A nanobody against an XRE family transcriptional regulator

The binder covers a patch of helices and connecting loops on a DNA-binding XRE family transcriptional regulator from Bacilli. This surface mixes charged, polar and hydrophobic side chains. Every structure and binding effect described here is predicted, and none is measured.

Target, possibly a single domain of the protein: MATLKIKDSNQIYRDLSLNGYSLKSLSKKVDVTEQYLSSVFKGKRSPSPLLAKRISSELNKEIRDYFFAEESCKS

Starting nanobody: QVQLVESGGGSVQPGGSLRLSCVVSGYTSSIRFMGWFRQVPGKGLEWVSGINLRRGSTYYADSVKGRFTISQDNAKNTVYLQMNSLKPEDTAMYYCAADTYDYDYDDIEHYWGKGTQVTVSS

Structure prediction before any mutation:
């Protein structure tokens, strides 16, 4: 069973700023609360694949640039 | 219990069209986002398209832009993927995905359908 986890919290916060987002403005773009998005970026919550894609796309990146699958189940 | 049921898959020749449907049934709290992923045997899941059901915003992978259209029927809790100008590389098992959002618990639950096969062959 695989869940998505943030690779590097510092990286994604830097990328927010470089793309002109605050945590608040990005949370509105991806339609979740600021608190939920903060929890995802700090590794406290796993985003759904759909949320992970929306986050990555807003930052002009791919899911694998910010998230990894935590879990070794390949079958 | 929330269930996603895909339908509309099948075999078509290149250049053909198919319309996939994804119906959400069972007890649901609040579906916010839906989308489609696909998988070719031996490869990982590839995101295809998504829709924000509240805002109506639609999103597409570069490989399908201009050919696929995602839409919704709010009255039926159904999302459609119209696939035009199909190519052999579009051959895959297509999975519907849905996210709920519970403001009281500030939590997202995600759900998958069982998939519907699309085959594009000359």
């Amino acid at each position: 069973m695989a869940t998505l986890k943030i690779k590097d919290s510092n990286q994604i916060y830097r990328d927010l700023s470089l793309n002109g987002y605050s945590l608040k403005s990005l949370s509105k773009k991806v339609d979740v609360t600021e608190q939920y998005l903060s929890s995802v970026f700090k590794g406290k919550r796993s985003p759904s694949p759909l949320l992970a894609k929306r986050i990555s796309s807003e930052l002009n990146k791919e899911i694998r640039d910010y998230f990894f699958a935590e879990e070794s189940c390949k079958s | 219990q929330v269930q996603l049921v895909e339908s509309g898959g099948g075999s078509v020749q290149p250049g053909g069209s198919l319309r996939l449907s994804c119906v959400v049934s069972g007890y649901t709290s609040s579906i916010r986002f839906m989308g489609w992923f696909r998988q070719v045997p031996g490869k990982g899941l590839e995101w295809v398209s998504g829709i924000n059901l509240r805002r109506g915003s639609t999103y597409y992978a570069d490989s399908v832009k201009g050919r696929f259209t995602i839409s919704q029927d709010n009255a039926k809790n159904t999302v459609y993927l119209q696939m035009n100008s199909l190519k052999p590389e579009d051959t895959a098992m297509y999975y519907c995905a849905a996210d709920t959002y519970d403001y009281d618990y500030d939590d997202i639950e995600h759900y998958w359908g069982k998939g519907t096969q699309v085959t594009v062959s000359s």

Numbering is sequential along each chain and follows no antibody scheme. At the start, binder Arg32, Phe33, Asn52 and Arg54, from CDR1 and CDR2, gather around target Asp31. CDR3 reaches target Thr33, Tyr36, Arg45 and Ser48 to Leu50, while framework residues lie against target Pro49, Leu50 and Lys53. All substitutions are in the binder. Each mutant is built on, and compared with, the current lead, meaning the best design so far.

1. As long as Thr100Ser, Tyr101Phe and Ile108Leu are included in CDR3, the binder is predicted to outbind the starting design. Residue 101 gives up its hydrogen bond to target Thr33 but now packs against Val32 and Tyr36 as well as Thr33. Leu108 extends from target Tyr36 to Ser48 and Leu51, while residue 100 has no steady contact either way. Broader nonpolar contact plausibly helps, though no single substitution can be credited. All three are carried forward.

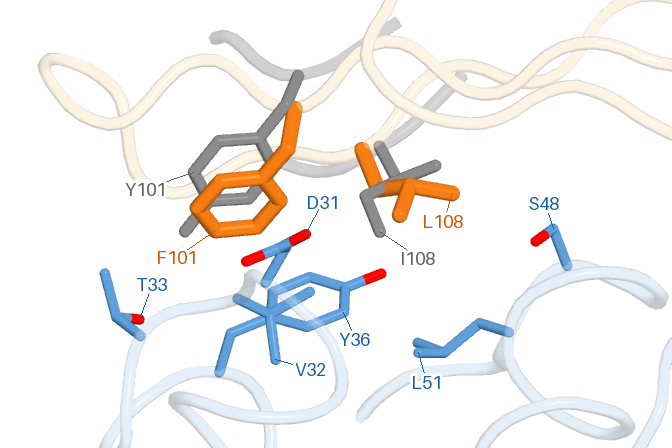
Ile108Leu and Tyr101Phe near target Val32, Thr33, Tyr36 and Leu51, with old side chains gray, new ones orange and target residues blue. Here and below, any dashes link polar atoms that lie close in one sampled model; a bond that most other predictions lack is treated as absent in the text.

2. As a result of Arg32Phe in CDR1, predicted affinity increases. In the current lead the arginine has already lost its salt bridge to target Asp31 and makes no steady contact. The phenylalanine lies against target Asp31 and Arg54, suggesting that a ring can make use of even charged residues by covering their carbon atoms. Phe32 is kept.

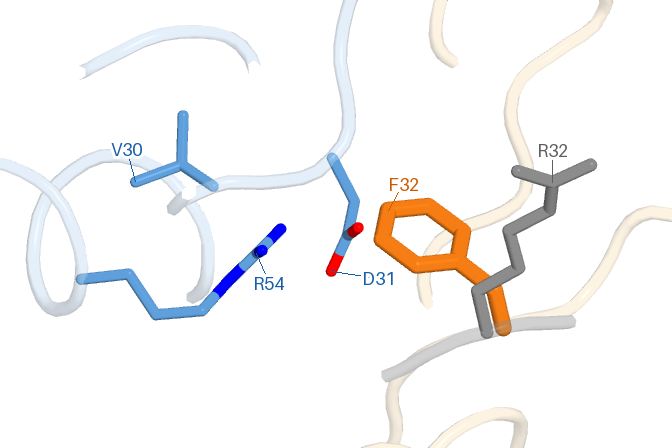
Arg32Phe beside target Val30, Asp31 and Arg54.

3. Under Leu108Ile, the modelled affinity moves downward. Isoleucine still touches target Tyr36 and Leu51 and adds Val32, so its own contacts do not explain the drop. Elsewhere, binder Tyr103 loses a hydrogen bond to the backbone of target Asp31, while binder Arg55 gains one to that of Lys29. Branching closer to the main chain may alter how CDR3 sits. Leu108 stays.

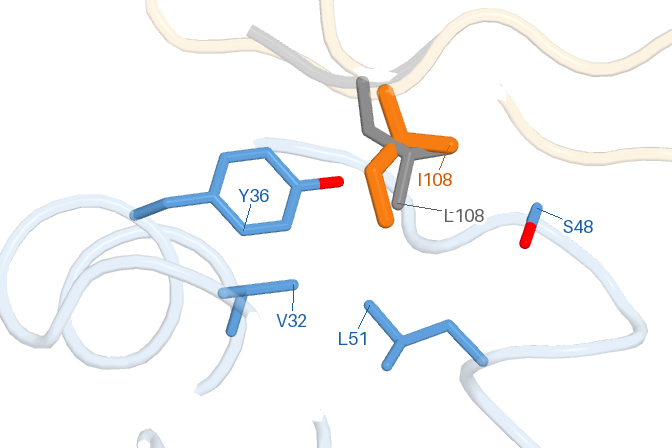
Leu108Ile among target Val32, Tyr36, Ser48 and Leu51.

4. Phe33Leu, Asn52Leu and Asp106Asn, one in each CDR, together favor predicted binding. Leu33 keeps the ring's contacts with target Leu50 and Arg54. Leu52 gives up a hydrogen bond to target Asp31 and only grazes that region, while Asn106 retains the hydrogen bond to target Thr33 but loses a backbone one to Arg45. Binder Phe32 newly reaches target Val32, and binder Tyr59 reaches target Arg54, so better packing by neighbors may outweigh the lost bonds. This mutant becomes the current lead.

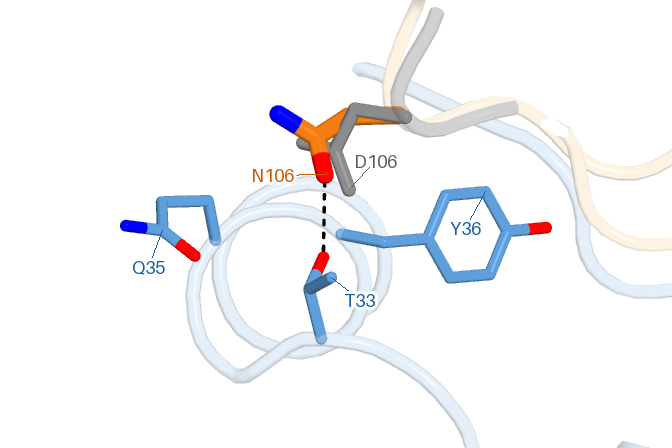
Asp106Asn beside target Thr33, Gln35 and Tyr36.

5. For the Phe101Arg mutant, we'd expect binding to be much weaker than the current lead's. No reliable binding arrangement emerges. The ring had covered target Val32, Thr33 and Tyr36, and a flexible, charged side chain is probably a poor replacement on that uncharged patch. Phe101 is retained.

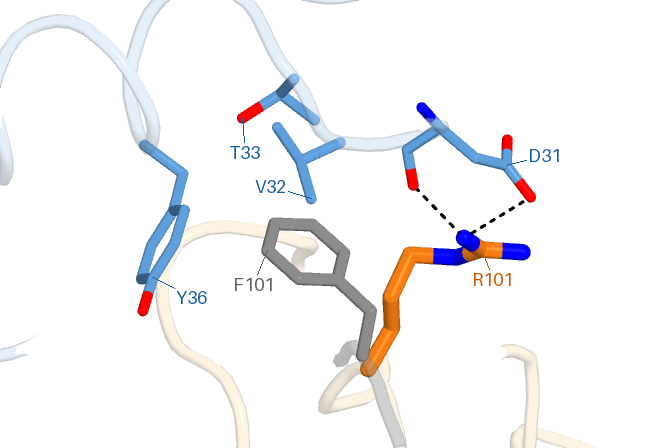
Phe101Arg near target Asp31, Val32, Thr33 and Tyr36.

6. With Phe32Arg, Arg55Lys and Phe101Tyr included, the binder is predicted to underperform the current lead by a wide margin. Arg32 hydrogen-bonds to the backbone of target Asp31 but abandons Val32. Lys55 preserves a hydrogen bond to the backbone of target Lys28, and Tyr101 keeps its packing and adds a bond to target Thr33. Given mutant 2, losing Phe32 is the likeliest cost, and the added hydrogen bonds do not make up the difference. None is kept.

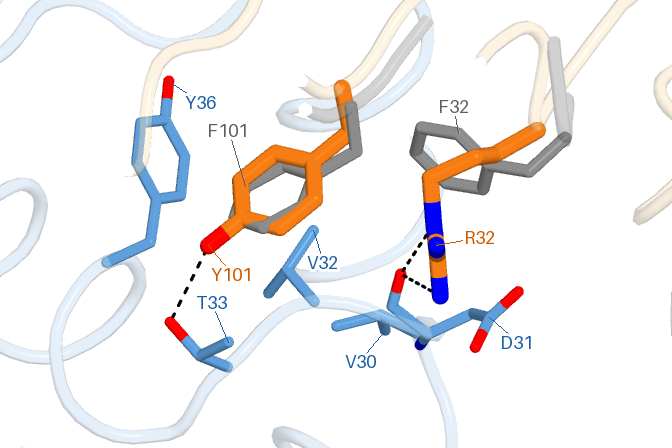
Phe101Tyr and Phe32Arg with target Asp31, Val32, Thr33 and Tyr36.

7. As a result of Ile31Val in CDR1, computed affinity decreases sharply. Neither side chain steadily touches the target. Binder Leu33 loses contact with target Arg54 and binder Leu45 picks up target Met1, but these small shifts hardly account for so large an effect. The current lead stands.

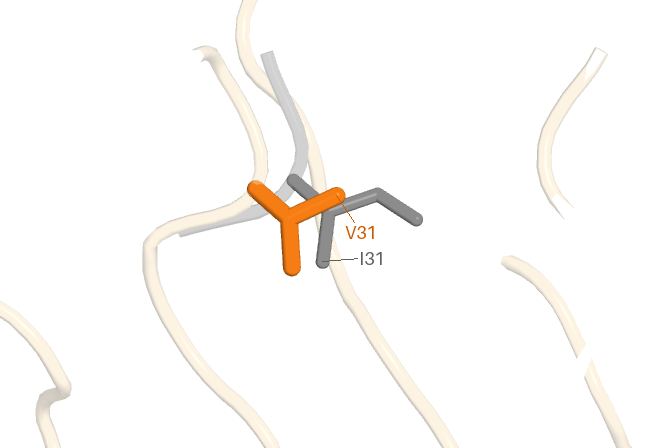
Ile31Val, with no target residue close enough to be drawn.

8. Under Tyr59Gln, Phe101Arg and Asn106His, predicted affinity moves downward. Gln59 in CDR2 still rests on target Arg54. This time Arg101 finds a place, forming a salt bridge with target Asp31, but it leaves the Val32, Thr33 and Tyr36 patch. His106 loses the hydrogen bond to target Thr33 and merely brushes Tyr36 and Arg45. The new charge pair apparently cannot repay these losses, and the mutant is dropped.

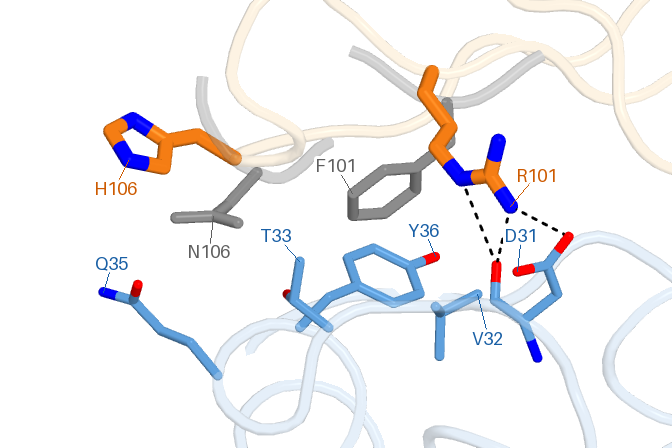
Asn106His and Phe101Arg near target Asp31, Thr33, Gln35 and Tyr36.

9. Arg55Lys, in CDR2, has an essentially neutral influence on predicted binding. The arginine's hydrogen bond to the backbone of target Lys28 gives way to a glancing touch. That bond seems to be worth little, as is common where water can take its place. The current lead keeps Arg55.

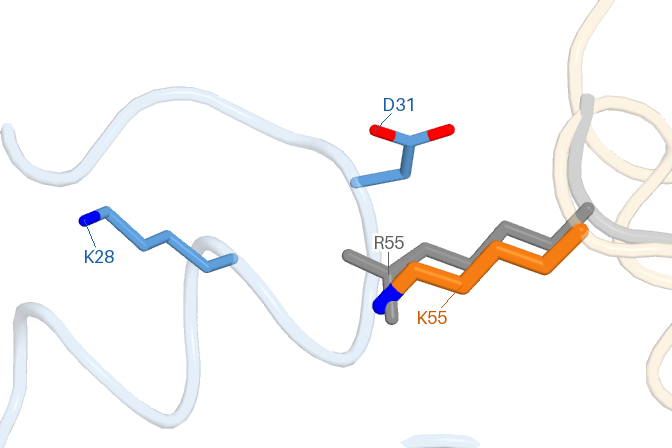
Arg55Lys beside target Lys28 and Asp31.

10. For the mutant with Phe32Asn, Tyr59Trp and Leu108Asn, we'd expect far weaker binding than the current lead's. Asn32 trades packing on target Asp31 and Val32 for a hydrogen bond to the Asp31 backbone. Asn108 bonds to target Tyr36 but lets go of Ser48 and Leu51, while Trp59 stays on target Arg54. Amides must shed water to bind, and here they probably return less than the hydrophobic groups they replace. The set is discarded.

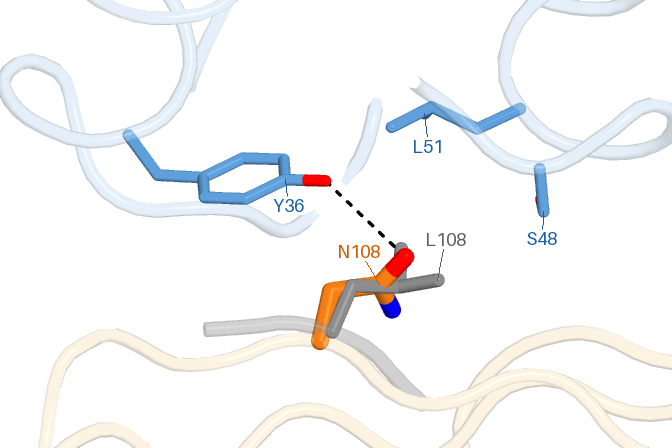
Leu108Asn among target Tyr36, Ser48 and Leu51.

11. With Leu33Tyr, Asp99Ser and Phe101Val in place, the binder should fall far short of the current lead in predicted affinity. The complex cannot be modelled with confidence, so only the old contacts guide us. Leu33 lay against target Leu50 and Arg54, Asp99 in CDR3 hydrogen-bonded to target Ser48, and Phe101 spanned target Val32, Thr33 and Tyr36. Crowding at the first site or lost reach at the other two could be responsible. None is carried forward.

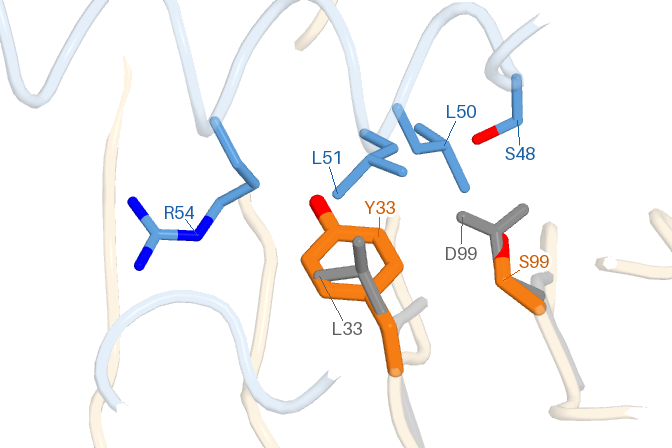
Leu33Tyr and Asp99Ser near target Ser48, Leu50, Leu51 and Arg54.

12. As a result of Phe32Gly, Leu52Ile and Phe101Met, predicted affinity decreases. Lacking a side chain, Gly32 scarcely reaches target Asp31 and loses Val32. Ile52 gains contact with target Arg54, and Met101 covers the same three target residues as the ring did. Removing Phe32 is the most evident cost, although it is not isolated here. The current lead is unchanged.

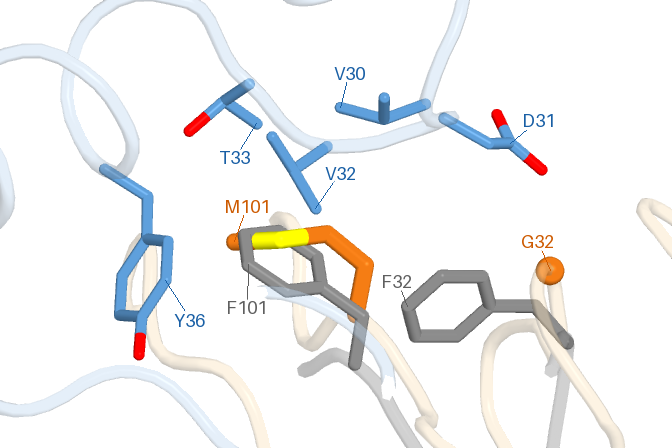
Phe101Met and Phe32Gly with target Asp31, Val32, Thr33 and Tyr36.

13. Under Arg55Tyr, Tyr59Phe and Phe101Tyr, the modelled affinity hardly moves. Tyr55 maintains the bond to the backbone of target Lys28 and adds packing on Asp31, while Phe59 remains on target Arg54. Tyr101 exchanges contact with target Val32 for a hydrogen bond to Thr33. Tyrosine thus looks tolerable at 101, which, together with mutant 9, points further toward Phe32Arg as the trouble in mutant 6. The current lead is retained.

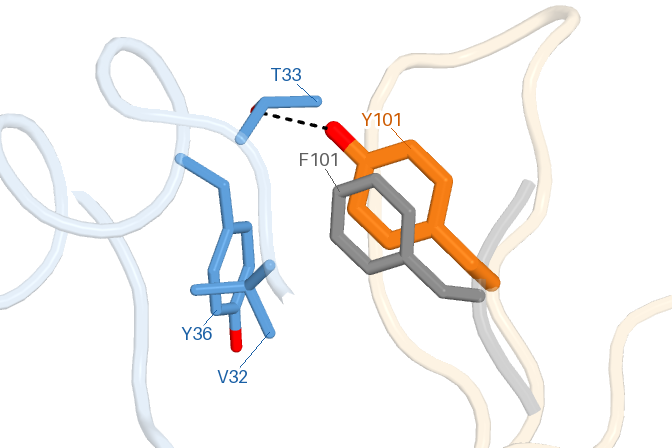
Phe101Tyr against target Val32, Thr33 and Tyr36.

14. Phe32Leu, Leu52Phe and Leu108Ile within the binding region strongly disfavor predicted binding. No trustworthy placement is found. The mutant removes the ring on target Asp31 and Val32, adds bulk where Leu52 skimmed target Lys29 to Asp31, and repeats the substitution of mutant 3 beside target Tyr36. All three side chains remain hydrophobic, so shape probably matters too. The mutant is set aside.

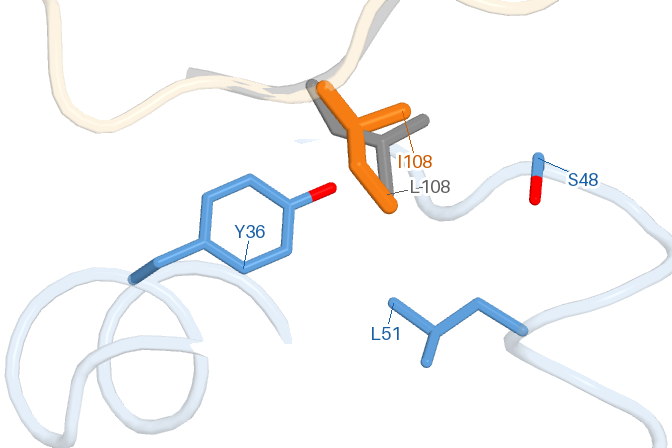
Leu108Ile next to target Tyr36, Ser48 and Leu51.

15. For the mutant with Arg54Glu, Asp99Ser and Asp107Gly, we'd expect binding far below the current lead's. The binder's position is left uncertain. Binder Arg54 only lightly touched target Asp31, but a glutamate there could bring like charges together. Gly107 cannot keep the salt bridge to target Arg45, and Ser99 may be too short to reach target Ser48. These possible costs cannot be separated, and nothing is kept.

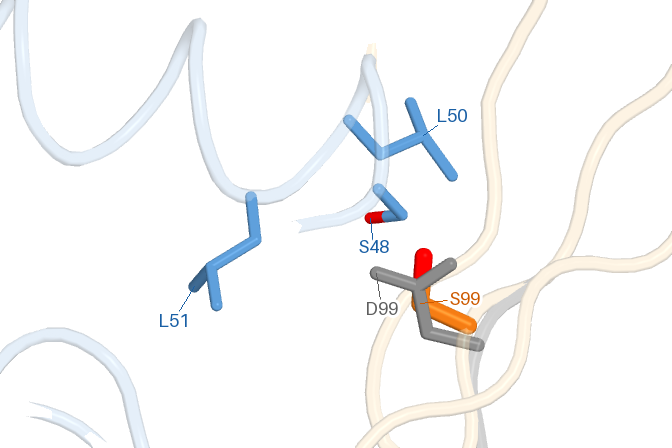
Asp99Ser near target Ser48, Leu50 and Leu51, with the mutant laid onto the earlier design's pose.

16. As long as Leu33Glu, Gly35Asp and Tyr105Phe are included, the binder is predicted to trail the current lead badly. It shifts on the target: Glu33 hydrogen-bonds to target Ser48 and the Leu50 backbone, Asp35 meets target Pro49, and residue 105 loses its faint touch on target Arg45. Binder Phe32 comes off target Asp31 and Val32, and framework Phe37 comes off target Leu50. Two carboxylates beside the target's nonpolar Pro49 and Leu50 probably drive the move. The current lead stands.

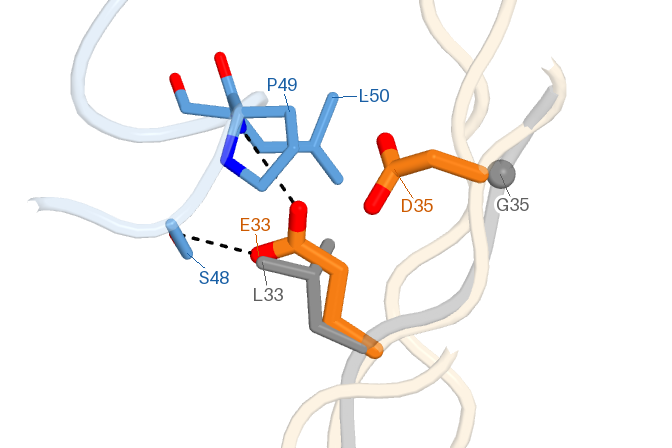
Leu33Glu and Gly35Asp near target Ser48, Pro49 and Leu50, with the old binder laid onto the new pose.

17. As a result of Tyr59Lys, Asp99Arg and Leu108Tyr, computed affinity falls steeply. There is no dependable model of the complex. Lys59 would put positive charge beside target Arg54, Arg99 replaces the hydrogen-bond acceptor facing target Ser48, and Tyr108 may overfill the space by target Tyr36 and Leu51. Any of these could contribute, and none is adopted.

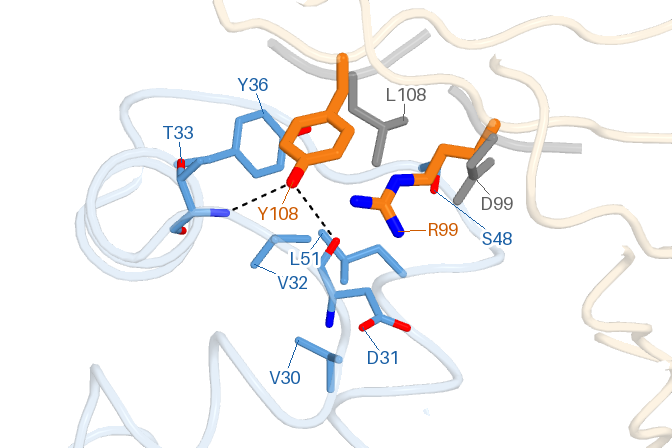
Leu108Tyr and Asp99Arg with target Val32, Tyr36, Ser48 and Leu51.

18. Under Phe32Arg, Leu33Phe and Asn restored by Leu52Asn, predicted affinity moves far downward. All three are returns to the starting residues. Arg32 and Asn52 only graze target Asp31, without recovering their original polar bonds. Phe33 leaves target Leu50 and sits on Asp31 and Arg54, and binder Tyr59 loses target Arg54. The result fits a preference for nonpolar packing along this stretch, and the current lead is kept.

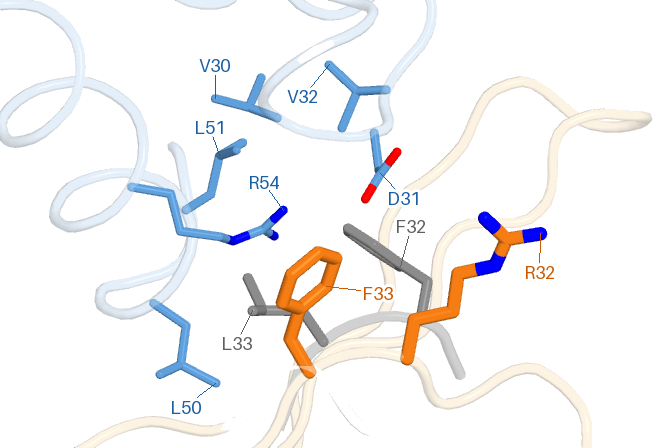
Leu33Phe and Phe32Arg near target Asp31, Val32, Leu50 and Arg54.

19. Ile31Val, Tyr59Leu and Glu109Ser together favor predicted binding. Leu59 rests on target Arg54 as the tyrosine did, and residues 31 and 109 have no steady contact before or after. Binder Leu33 moves from target Arg54 to Leu51, and binder Leu52 settles onto target Val30 and Arg54. This repacking may explain the gain, though not why Ile31Val fares so poorly alone in mutant 7 yet is accommodated here. All three are carried forward.

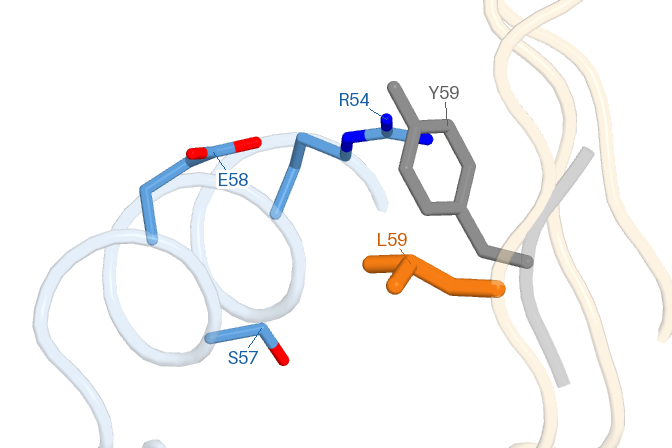
Tyr59Leu beside target Arg54, Ser57 and Glu58.

Mutant 19 is the best design overall, with a confidently modelled interface and predicted binding far stronger than at the start. It carries Ile31Val, Arg32Phe, Phe33Leu, Asn52Leu, Tyr59Leu, Thr100Ser, Tyr101Phe, Asp106Asn, Ile108Leu and Glu109Ser.

Final nanobody: QVQLVESGGGSVQPGGSLRLSCVVSGYTSSVFLMGWFRQVPGKGLEWVSGILLRRGSTLYADSVKGRFTISQDNAKNTVYLQMNSLKPEDTAMYYCAADSFDYDYNDLSHYWGKGTQVTVSS

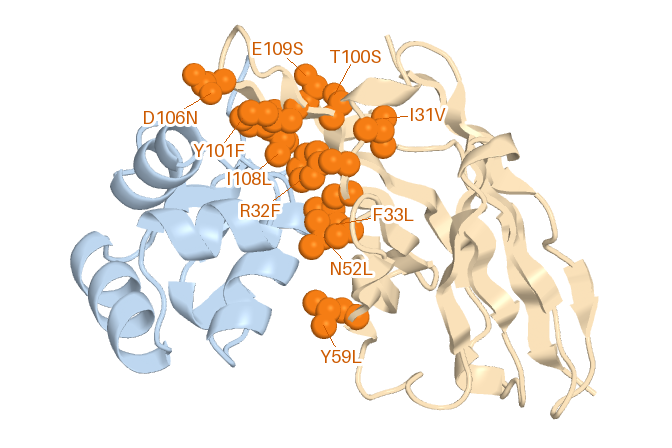
The whole final complex, with the target pale blue, the binder pale orange and side chains that differ from the start as orange spheres.

For this target, the predictions favor well-fitted hydrophobic side chains backed by a few polar contacts. Single substitutions give the clearest evidence: phenylalanine over arginine at binder position 32, against target Asp31 and Val32; the same choice at 101, over target Val32, Thr33 and Tyr36; and leucine over isoleucine at 108, against target Tyr36 and Leu51. Combined substitutions also support leucine at 33, facing target Leu50 and Leu51, and at 52 and 59, by target Arg54.

The best design holds hydrogen bonds from binder Asp99 to target Ser48 and from binder Asn106 to target Thr33, plus a salt bridge from binder Asp107 to target Arg45. These look worth preserving, though none is tested alone. Binder position 55 appears tolerant.

The predictions argue against trading packing for hydrogen bonds or salt bridges at binder positions 32, 101 and 108, and against acidic side chains at 33 and 35 together. They also caution against assuming that a residue out of contact, such as binder residue 31, is free to change.